# Nanobody substitutions against a phospholipase C/D domain-containing protein

The target is a phospholipase C/D domain-containing protein from Eubacteriales.

Target sequence: MVINTHRVLSTIIYDKTYENLNFRLEFNYFLWGNIKPDVIPNLVIKSHYKAESLDLVINEILKLSKTPDVFQNLKAYYAFSEKIGVICHFLSDFFCMPHNKQWFLNSSKMLSHLKYENKLNKMAQNTQSLPELSLASVDKMESETLKSYIETNIEEYSLKEDYRNDMIYASNICAKIIEAVVLSINKEHSNKIMQIA

Starting nanobody, numbered sequentially along the chain: QVQLVESGGGLVQAGGSLRLSCAASGSTSRLNIMGWYRQAPGKQRELVATIFSLGQTDYADSVKGRFTISRDNAKNTVYLQMNSLKPEDTAVYYCRHSIRDLSGKYDYWGQGTQVTVSS

Predicted complex (target, then binder):
């Protein structure tokens, strides 16, 4: 997806999550995380494609779910919001048709890839909200569970070839992953309080 | 089960100030929104202000600049400082505590406290 598509998605994902979770990401840091991988010429982020980055994204999701200090200090809260944004950037690209069909492995398809993303972005410019999907929640914050969850939803997404479908799945999957991470952190916080008391 | 204890209502002259408080007990979740709603006679209950666990706030347009919501996480208590009170602020004020955890999302309401602003 192009930078402006990620910008539009970041707003929609932000709006989908904060009332459901009673938790508000820091919007500017979250937005920056969603666009940062395309803006900074990088030593950090090597591939925006599923085959190269899925296990890396899963490891970052798991690492963030073990970060109990996000409720205690603003610096940790800002860093968390940015890192969630970076995760959402890569998850959103997994639900982009050229990235899902592995067109990026073939240089002759690069022009078709760019044309697709430009059309997707034109639709995104007129999008203020997206419907909620009835997705299952993430059962466990474990590597194989997350991998199966993401891959199953990529398979369901791939049954339709529609620009709007890319954004619908991207926004809903990102919202579900944010929910799972935040609920896991809150559970760990509540367990610590119960042990002390 | 969460329990809410409200205080601070009463009668005040226009231009005066009141401070409402609401203490919550029985929850360890940090995924909570505390807030105040009000209902005047014959009207629907309306949002006044909300505050998230990390201190982010939202206000109704009718109270912006006059009312300030705050919270004390150590006491699990929410406050509403009401300045420059007007007769149209007369209502029953309800504390709300919305809690999210693994089992779901739950809303708890206080009993309400009367605020009366005389001209």
């Amino acid at each position: 997806m192009v930078i402006n598509t990620h910008r539009v998605l970041s707003t929609i994902i932000y709006d989908k999550t904060y009332e459901n979770l009673n938790f508000r990401l820091e919007f500017n840091y979250f937005l920056w995380g969603n666009i940062k991988p395309d803006v900074i010429p990088n030593l950090v982020i090597k591939s925006h494609y599923k085959a190269e980055s899925l296990d890396l994204v899963i490891n970052e999701i798991l690492k963030l779910s073990k970060t109990p200090d996000v409720f205690q200090n603003l610096k940790a809260y800002y860093a968390f919001s940015e890192k969630i944004g970076v995760i959402c950037h890569f998850l959103s690209d997994f639900f982009c048709m050229p990235h899902n069909k592995q067109w990026f492995l073939n240089s002759s398809k690069m022009l078709s890839h760019l044309k697709y993303e430009n059309k997707l972005n034109k639709m995104a410019q007129n999008t203020q909200s997206l419907p909620e999907l009835s997705l299952a929640s993430v059962d466990k914050m474990e590597s194989e569970t997350l991998k199966s969850y993401i891959e199953t939803n990529i398979e369901e997404y791939s049954l339709k070839e529609d620009y709007r479908n890319d954004m619908i799945y991207a926004s809903n999957i990102c919202a579900k992953i944010i929910e799972a991470v935040v609920l896991s952190i809150n559970k760990e916080h509540s367990n610590k309080i119960m042990q002390i008391a | 089960q969460v329990q809410l204890v409200e205080s601070g209502g009463g009668l005040v002259q226009a231009g005066g100030s009141l401070r409402l408080s609401c203490a919550a007990s029985g929850s360890t979740s940090r995924l909570n929104i505390m807030g105040w709603y009000r209902q005047a006679p014959g009207k629907q209950r309306e949002l006044v202000a909300t505050i998230f666990s990390l201190g982010q706030t939202d206000y109704a347009d009718s109270v912006k600049g006059r009312f300030t919501i705050s919270r004390d996480n150590a006491k699990n208590t929410v406050y509403l400082q009401m300045n420059s009170l007007k007769p149209e602020d007369t209502a029953v004020y309800y504390c709300r505590h919305s809690i999210r955890d693994l089992s779901g999302k739950y809303d708890y309401w206080g009993q309400g406290t009367q605020v009366t602003v005389s001209s």

All structures and binding effects described here were computed rather than measured.

## CDR1 and CDR3 at target N186 and N22

In round 1, the R30→F variant was predicted to bind about as well as the starting design, which remained the running best. The CDR1 arginine had touched target F71 and hydrogen-bonded to H189. Phenylalanine lost that bond but kept both neighbors and reached Q72, apparently an even trade. The backbone bond to target N186 survived.

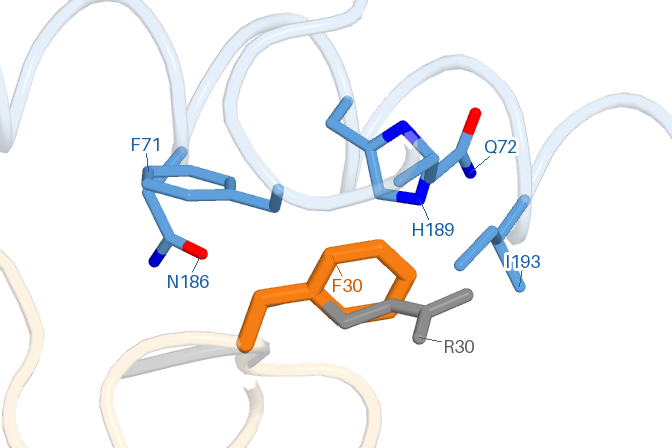
R30→F near target F71, Q72 and H189, with the old side chain gray, the new one orange and target residues blue. Each close-up shows one of several predicted models, with close polar atoms joined by dashes; the description keeps to bonds found in a majority of the models.

Round 2 tested R100→Y, which underperformed the running best by a wide predicted margin. This CDR3 arginine had formed a salt bridge with target E179, bonded to the N20 backbone and lain against L21, N22 and L183. The variant could not be placed reliably, perhaps because tyrosine lacks arginine's charge and flexible reach.

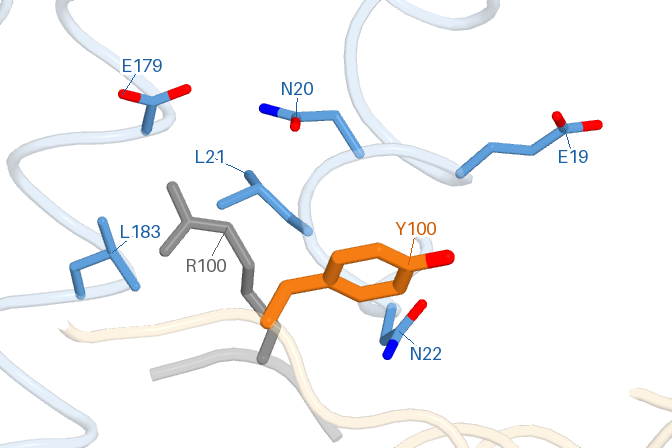
R100→Y laid onto the earlier design's pose, near target N20, N22, E179 and L183.

When round 3 introduced R30→S, the prediction was tighter binding, and serine was carried forward. It gave up target H189 while keeping the F71 contact and the backbone bond to N186. A long side chain seemed unnecessary here, though the contacts did not explain the gain.

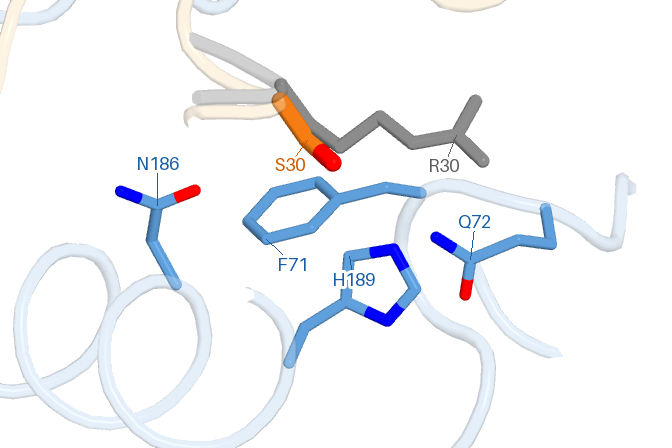
R30→S beside target F71, N186 and H189.

The binder with S30→L and I33→S, in round 4, was a weaker predicted hit than the running best. Leucine regained target H189, and serine replaced isoleucine's packing against N22 with a hydrogen bond. Elsewhere, binder T28 lost target S190, and binder F52 lost F23. Neither substitution could be blamed individually.

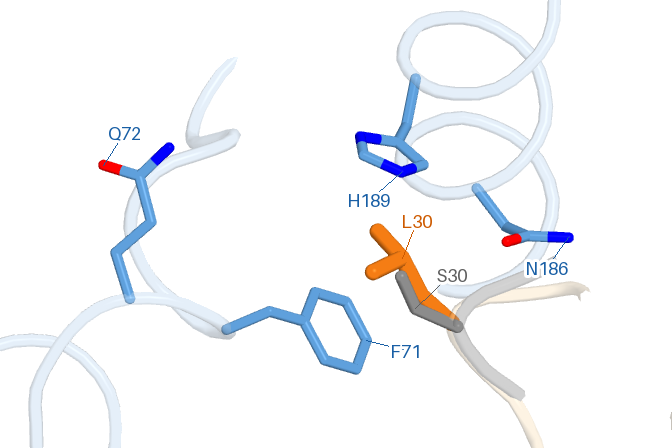
S30→L beside target F71, Q72 and H189.

## CDR2 and the target loops around N22 and F71

On the prediction for round 5, L54→Y made binding much weaker. The CDR2 leucine had rested against target F71, Q72 and Y77. Tyrosine exchanged Q72 for F23 and bonded to the R24 backbone, while binder T28 lost its packing with target S190 and I193. Fitting the larger ring in this setting may have pulled CDR1 away from the target helix.

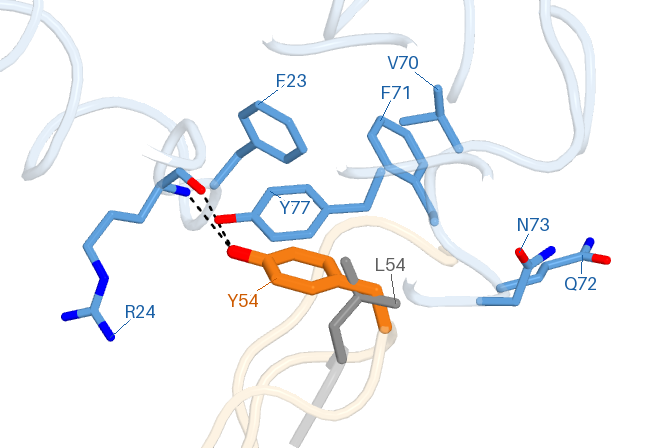
L54→Y among target F23, R24, F71 and Y77.

In round 6, the S98→A variant was predicted to bind far more weakly than the running best. The CDR3 serine had held target N22 through both backbone and side chain. With alanine, no dependable binding position emerged, suggesting that the hydroxyl helped anchor the loop.

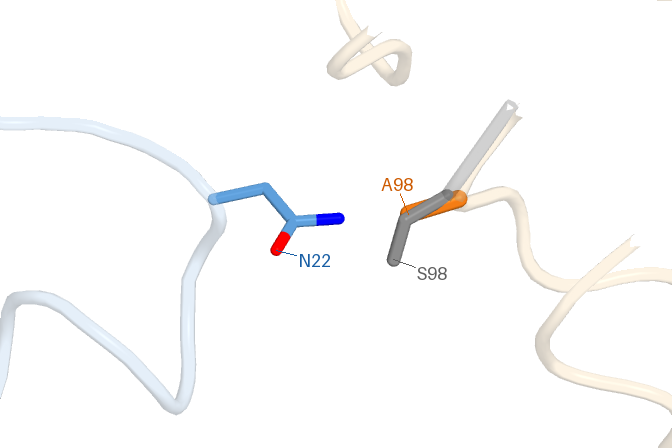
S98→A laid onto the earlier design's pose, beside target N22.

Round 7 tested Q56→V, which fell short of the running best in predicted binding. The CDR2 glutamine had hydrogen-bonded to target Y77, which valine's hydrocarbon side chain cannot do. Valine leaned on target R24 instead, and binder F52 lost F23 and R24. Either loss could have contributed.

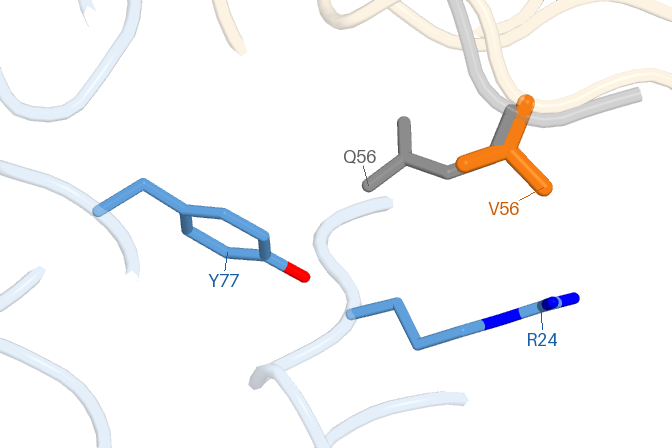
Q56→V near target R24 and Y77.

When round 8 introduced I33→R and S53→F, the computed result was much looser binding. Isoleucine had touched target N22, while the CDR2 serine had no steady partner. The variant's placement was uncertain, and this pair alone could not show which larger side chain was responsible.

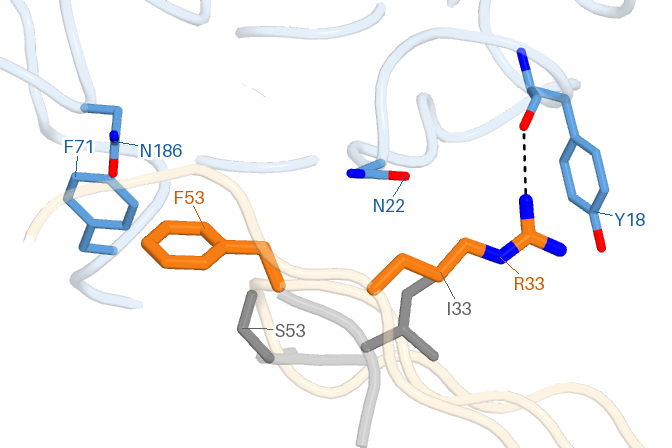
I33→R and S53→F near target Y18, N22 and F71.

The binder with only S53→F, in round 9, was a comparable predicted hit, so the running best stayed unchanged. The ring gained target F71, while binder T28 lost its packing against S190. Since phenylalanine was tolerated alone, the previous loss probably came from arginine at binder position 33 or from the combination.

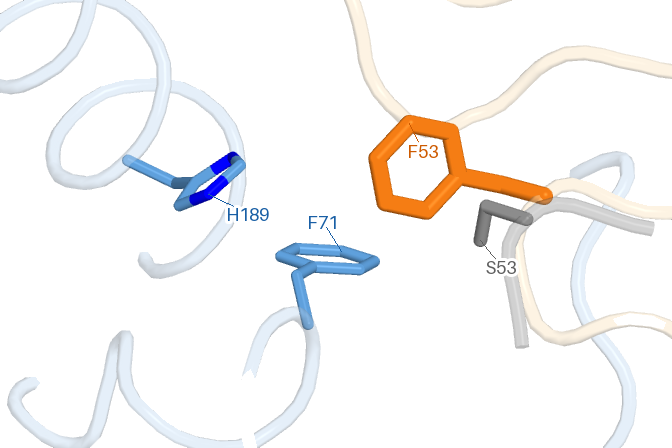
S53→F near target F71 and H189.

On the prediction for round 10, I33→Q with L54→Y made binding stronger, and both were kept. Glutamine stayed against target N22 and added a hydrogen bond to it. Tyrosine settled among target F23, V70, F71, L74 and Y77, bonding to the backbone of V70, Q72 and N73. Binder Q56 gained target R24, and binder K105 traded its N22 bond for a salt bridge with E19.

This variant differed from round 5 only at binder position 33, so glutamine appeared to let the tyrosine sit more favorably. Glutamine's value on its own was never tested.

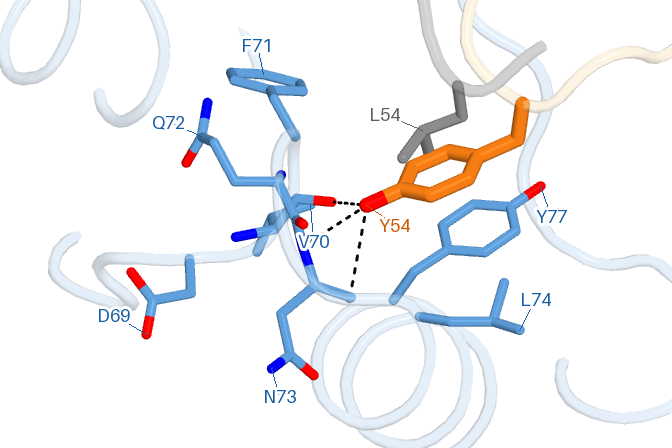
L54→Y among target V70, F71, Q72, N73, L74 and Y77.

## The interface from target N22 to the S190 helix

In round 11, the I99→L variant was predicted to bind far more weakly than the running best. This CDR3 isoleucine had only grazed target N22, yet its isomer left the complex poorly defined. Direct contacts offered little explanation, although the different branching may have disturbed the loop carrying binder S98 and R100.

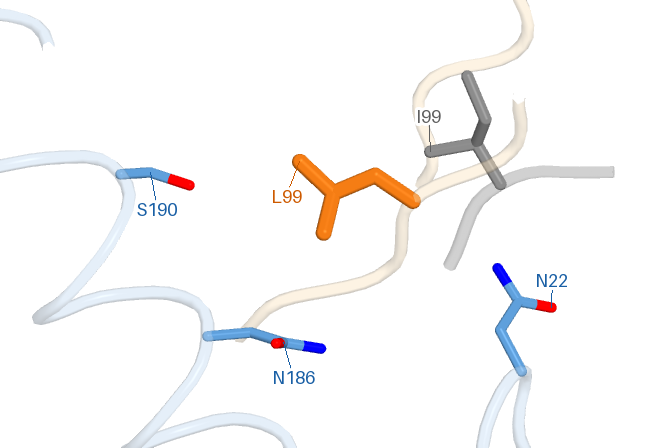
I99→L near target N22, N186 and S190.

Round 12 tested T28→F, which trailed the running best by a large predicted margin. The CDR1 threonine had lain against target S190 and I193, its backbone bonded to S190. No reliable arrangement was found with phenylalanine, which may have been too bulky so close to the helix.

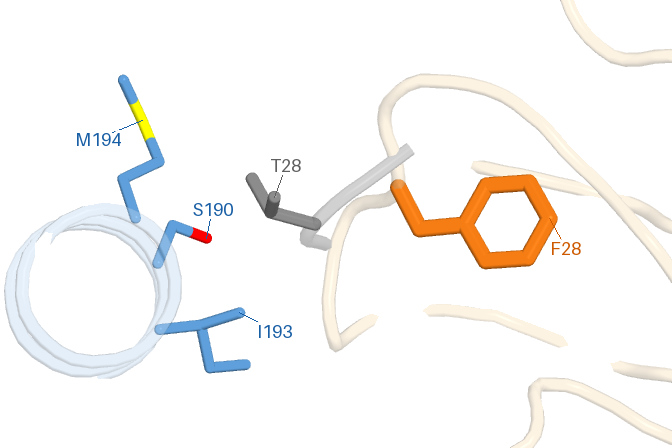
T28→F beside target S190, I193 and M194.

When round 13 introduced S53→F into the binder now carrying Q33 and Y54, the prediction was tighter binding, and the variant became the running best. Serine had only brushed target F23, whereas the ring lay against both F23 and F71. Binder T28 switched from a backbone to a side-chain bond with target S190. Binder Y54 lost its bond to target N73, and binder D58 its salt bridge with R24. The fuller aromatic packing, absent in round 9, plausibly outweighed those losses.

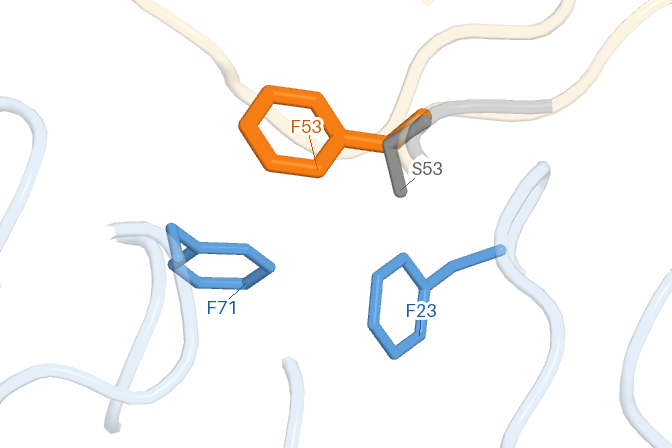
S53→F beside target F23 and F71.

## The hydrophobic patch around target F23 and F71

The binder with L31→D and Y54→F, in round 14, was a far weaker predicted hit, with no trustworthy placement. The CDR1 leucine had nestled among target L21, F23, F71, V182, L183 and N186, mostly oily surroundings ill suited to a charge. Phenylalanine also removed the hydroxyl available for bonding to the target backbone at V70 and Q72. The effects could not be separated.

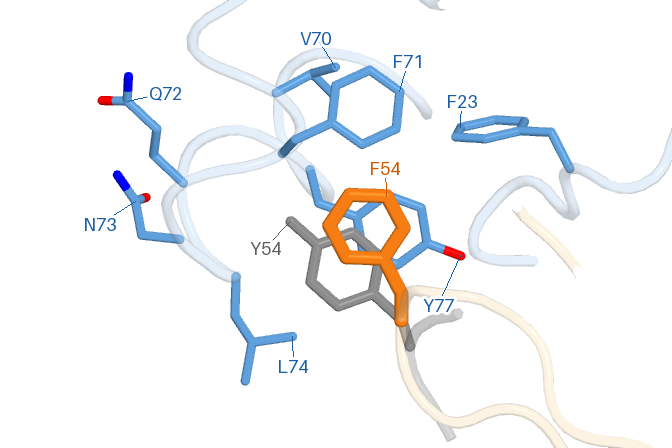
Y54→F among target F23, V70, F71, Q72 and Y77.

On the prediction for round 15, Y54→D made binding much weaker and left the binder's position unresolved. Tyrosine had combined hydrophobic packing with backbone hydrogen bonds. Aspartate was probably too short to reproduce either, and too costly to bury near target F23, L74 and Y77.

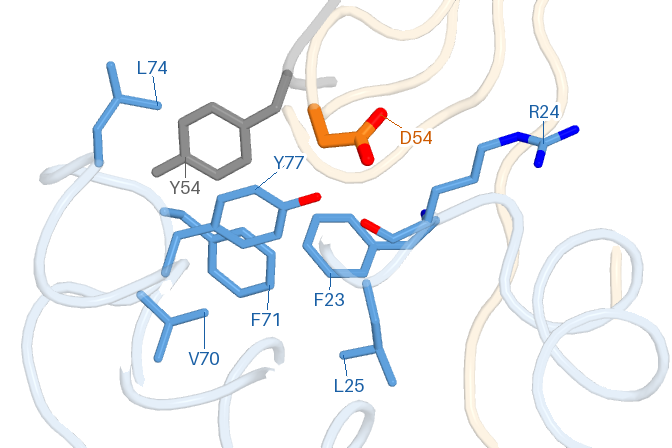
Y54→D laid onto the earlier design's pose, near target F23, F71, L74 and Y77.

In round 16, the variant with L31→Y and F52→M was predicted to bind far more weakly than the running best, and it found no convincing fit. Tyrosine may have crowded leucine's site, while methionine removed the CDR2 ring that had covered target Y18, N22, F23 and R24. Either could have been responsible.

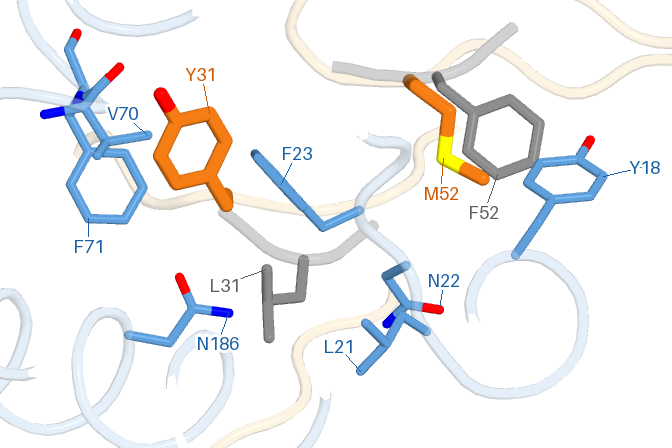
L31→Y and F52→M near target Y18, N22, F23, F71 and N186.

Round 17 tested T28→V with Y54→F, which greatly underperformed the running best in predicted binding. Threonine had bonded to target S190 and touched I193 and M194, whereas valine only skimmed S190. Phenylalanine kept most of tyrosine's packing but lost target V70 and the backbone bonds. Binder L31 also lost target L183, and binder F53 lost F23. Both substitutions removed a hydroxyl, and their individual costs remained unknown.

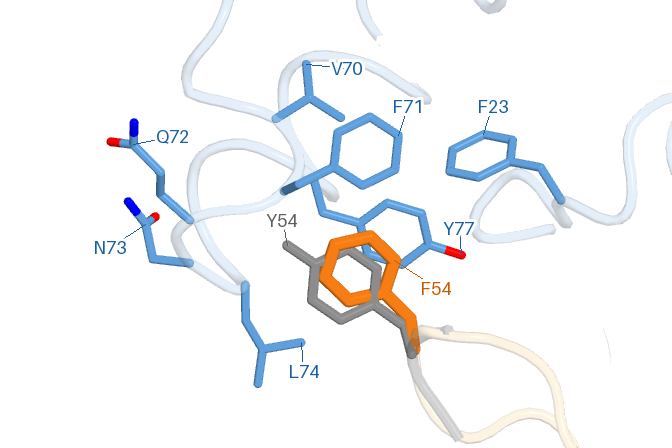
Y54→F beside target V70, F71, Q72, L74 and Y77.

## What the predictions favor at this interface

The best design came from round 13. It carried R30→S, I33→Q, S53→F and L54→Y, and was predicted to bind far better than the start, with a confidently modelled interface.

Final sequence: QVQLVESGGGLVQAGGSLRLSCAASGSTSSLNQMGWYRQAPGKQRELVATIFFYGQTDYADSVKGRFTISRDNAKNTVYLQMNSLKPEDTAVYYCRHSIRDLSGKYDYWGQGTQVTVSS

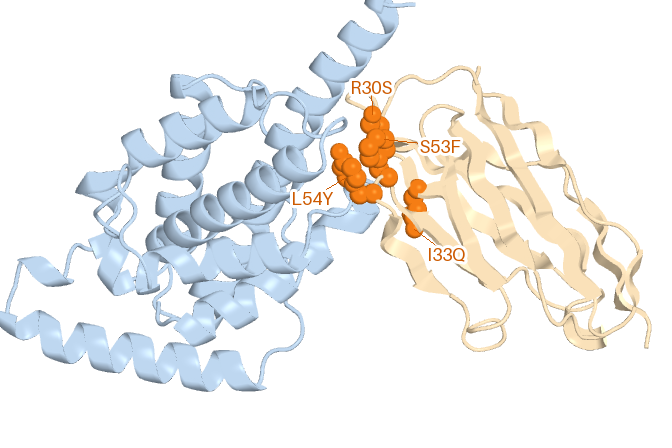
The final complex, with the target pale blue, the binder pale orange and side chains that differ from the start as orange spheres.

The predictions favor covering the target's F23 and F71 patch with leucine at binder position 31 and aromatic rings at 52, 53 and 54, although the evidence for 31 and 52 came from contacts and paired substitutions. Tyrosine at 54 offers both packing and hydrogen bonds to the target backbone, but it helped only alongside glutamine at 33. Phenylalanine at 53 helped only once both were present.

Around that patch, they favor small polar binder residues at 28 and 30, facing the target helix, and glutamine at 56, facing Y77. In CDR3, they favor keeping S98 for its bonds to target N22, I99 beside it, and the long, charged R100.

The substitutions to avoid, on these predictions, are bulky rings at binder positions 28 and 100, acidic residues in the hydrophobic patch, probably arginine at 33, and those that remove the hydrogen-bonding groups at 28, 54, 56 or 98.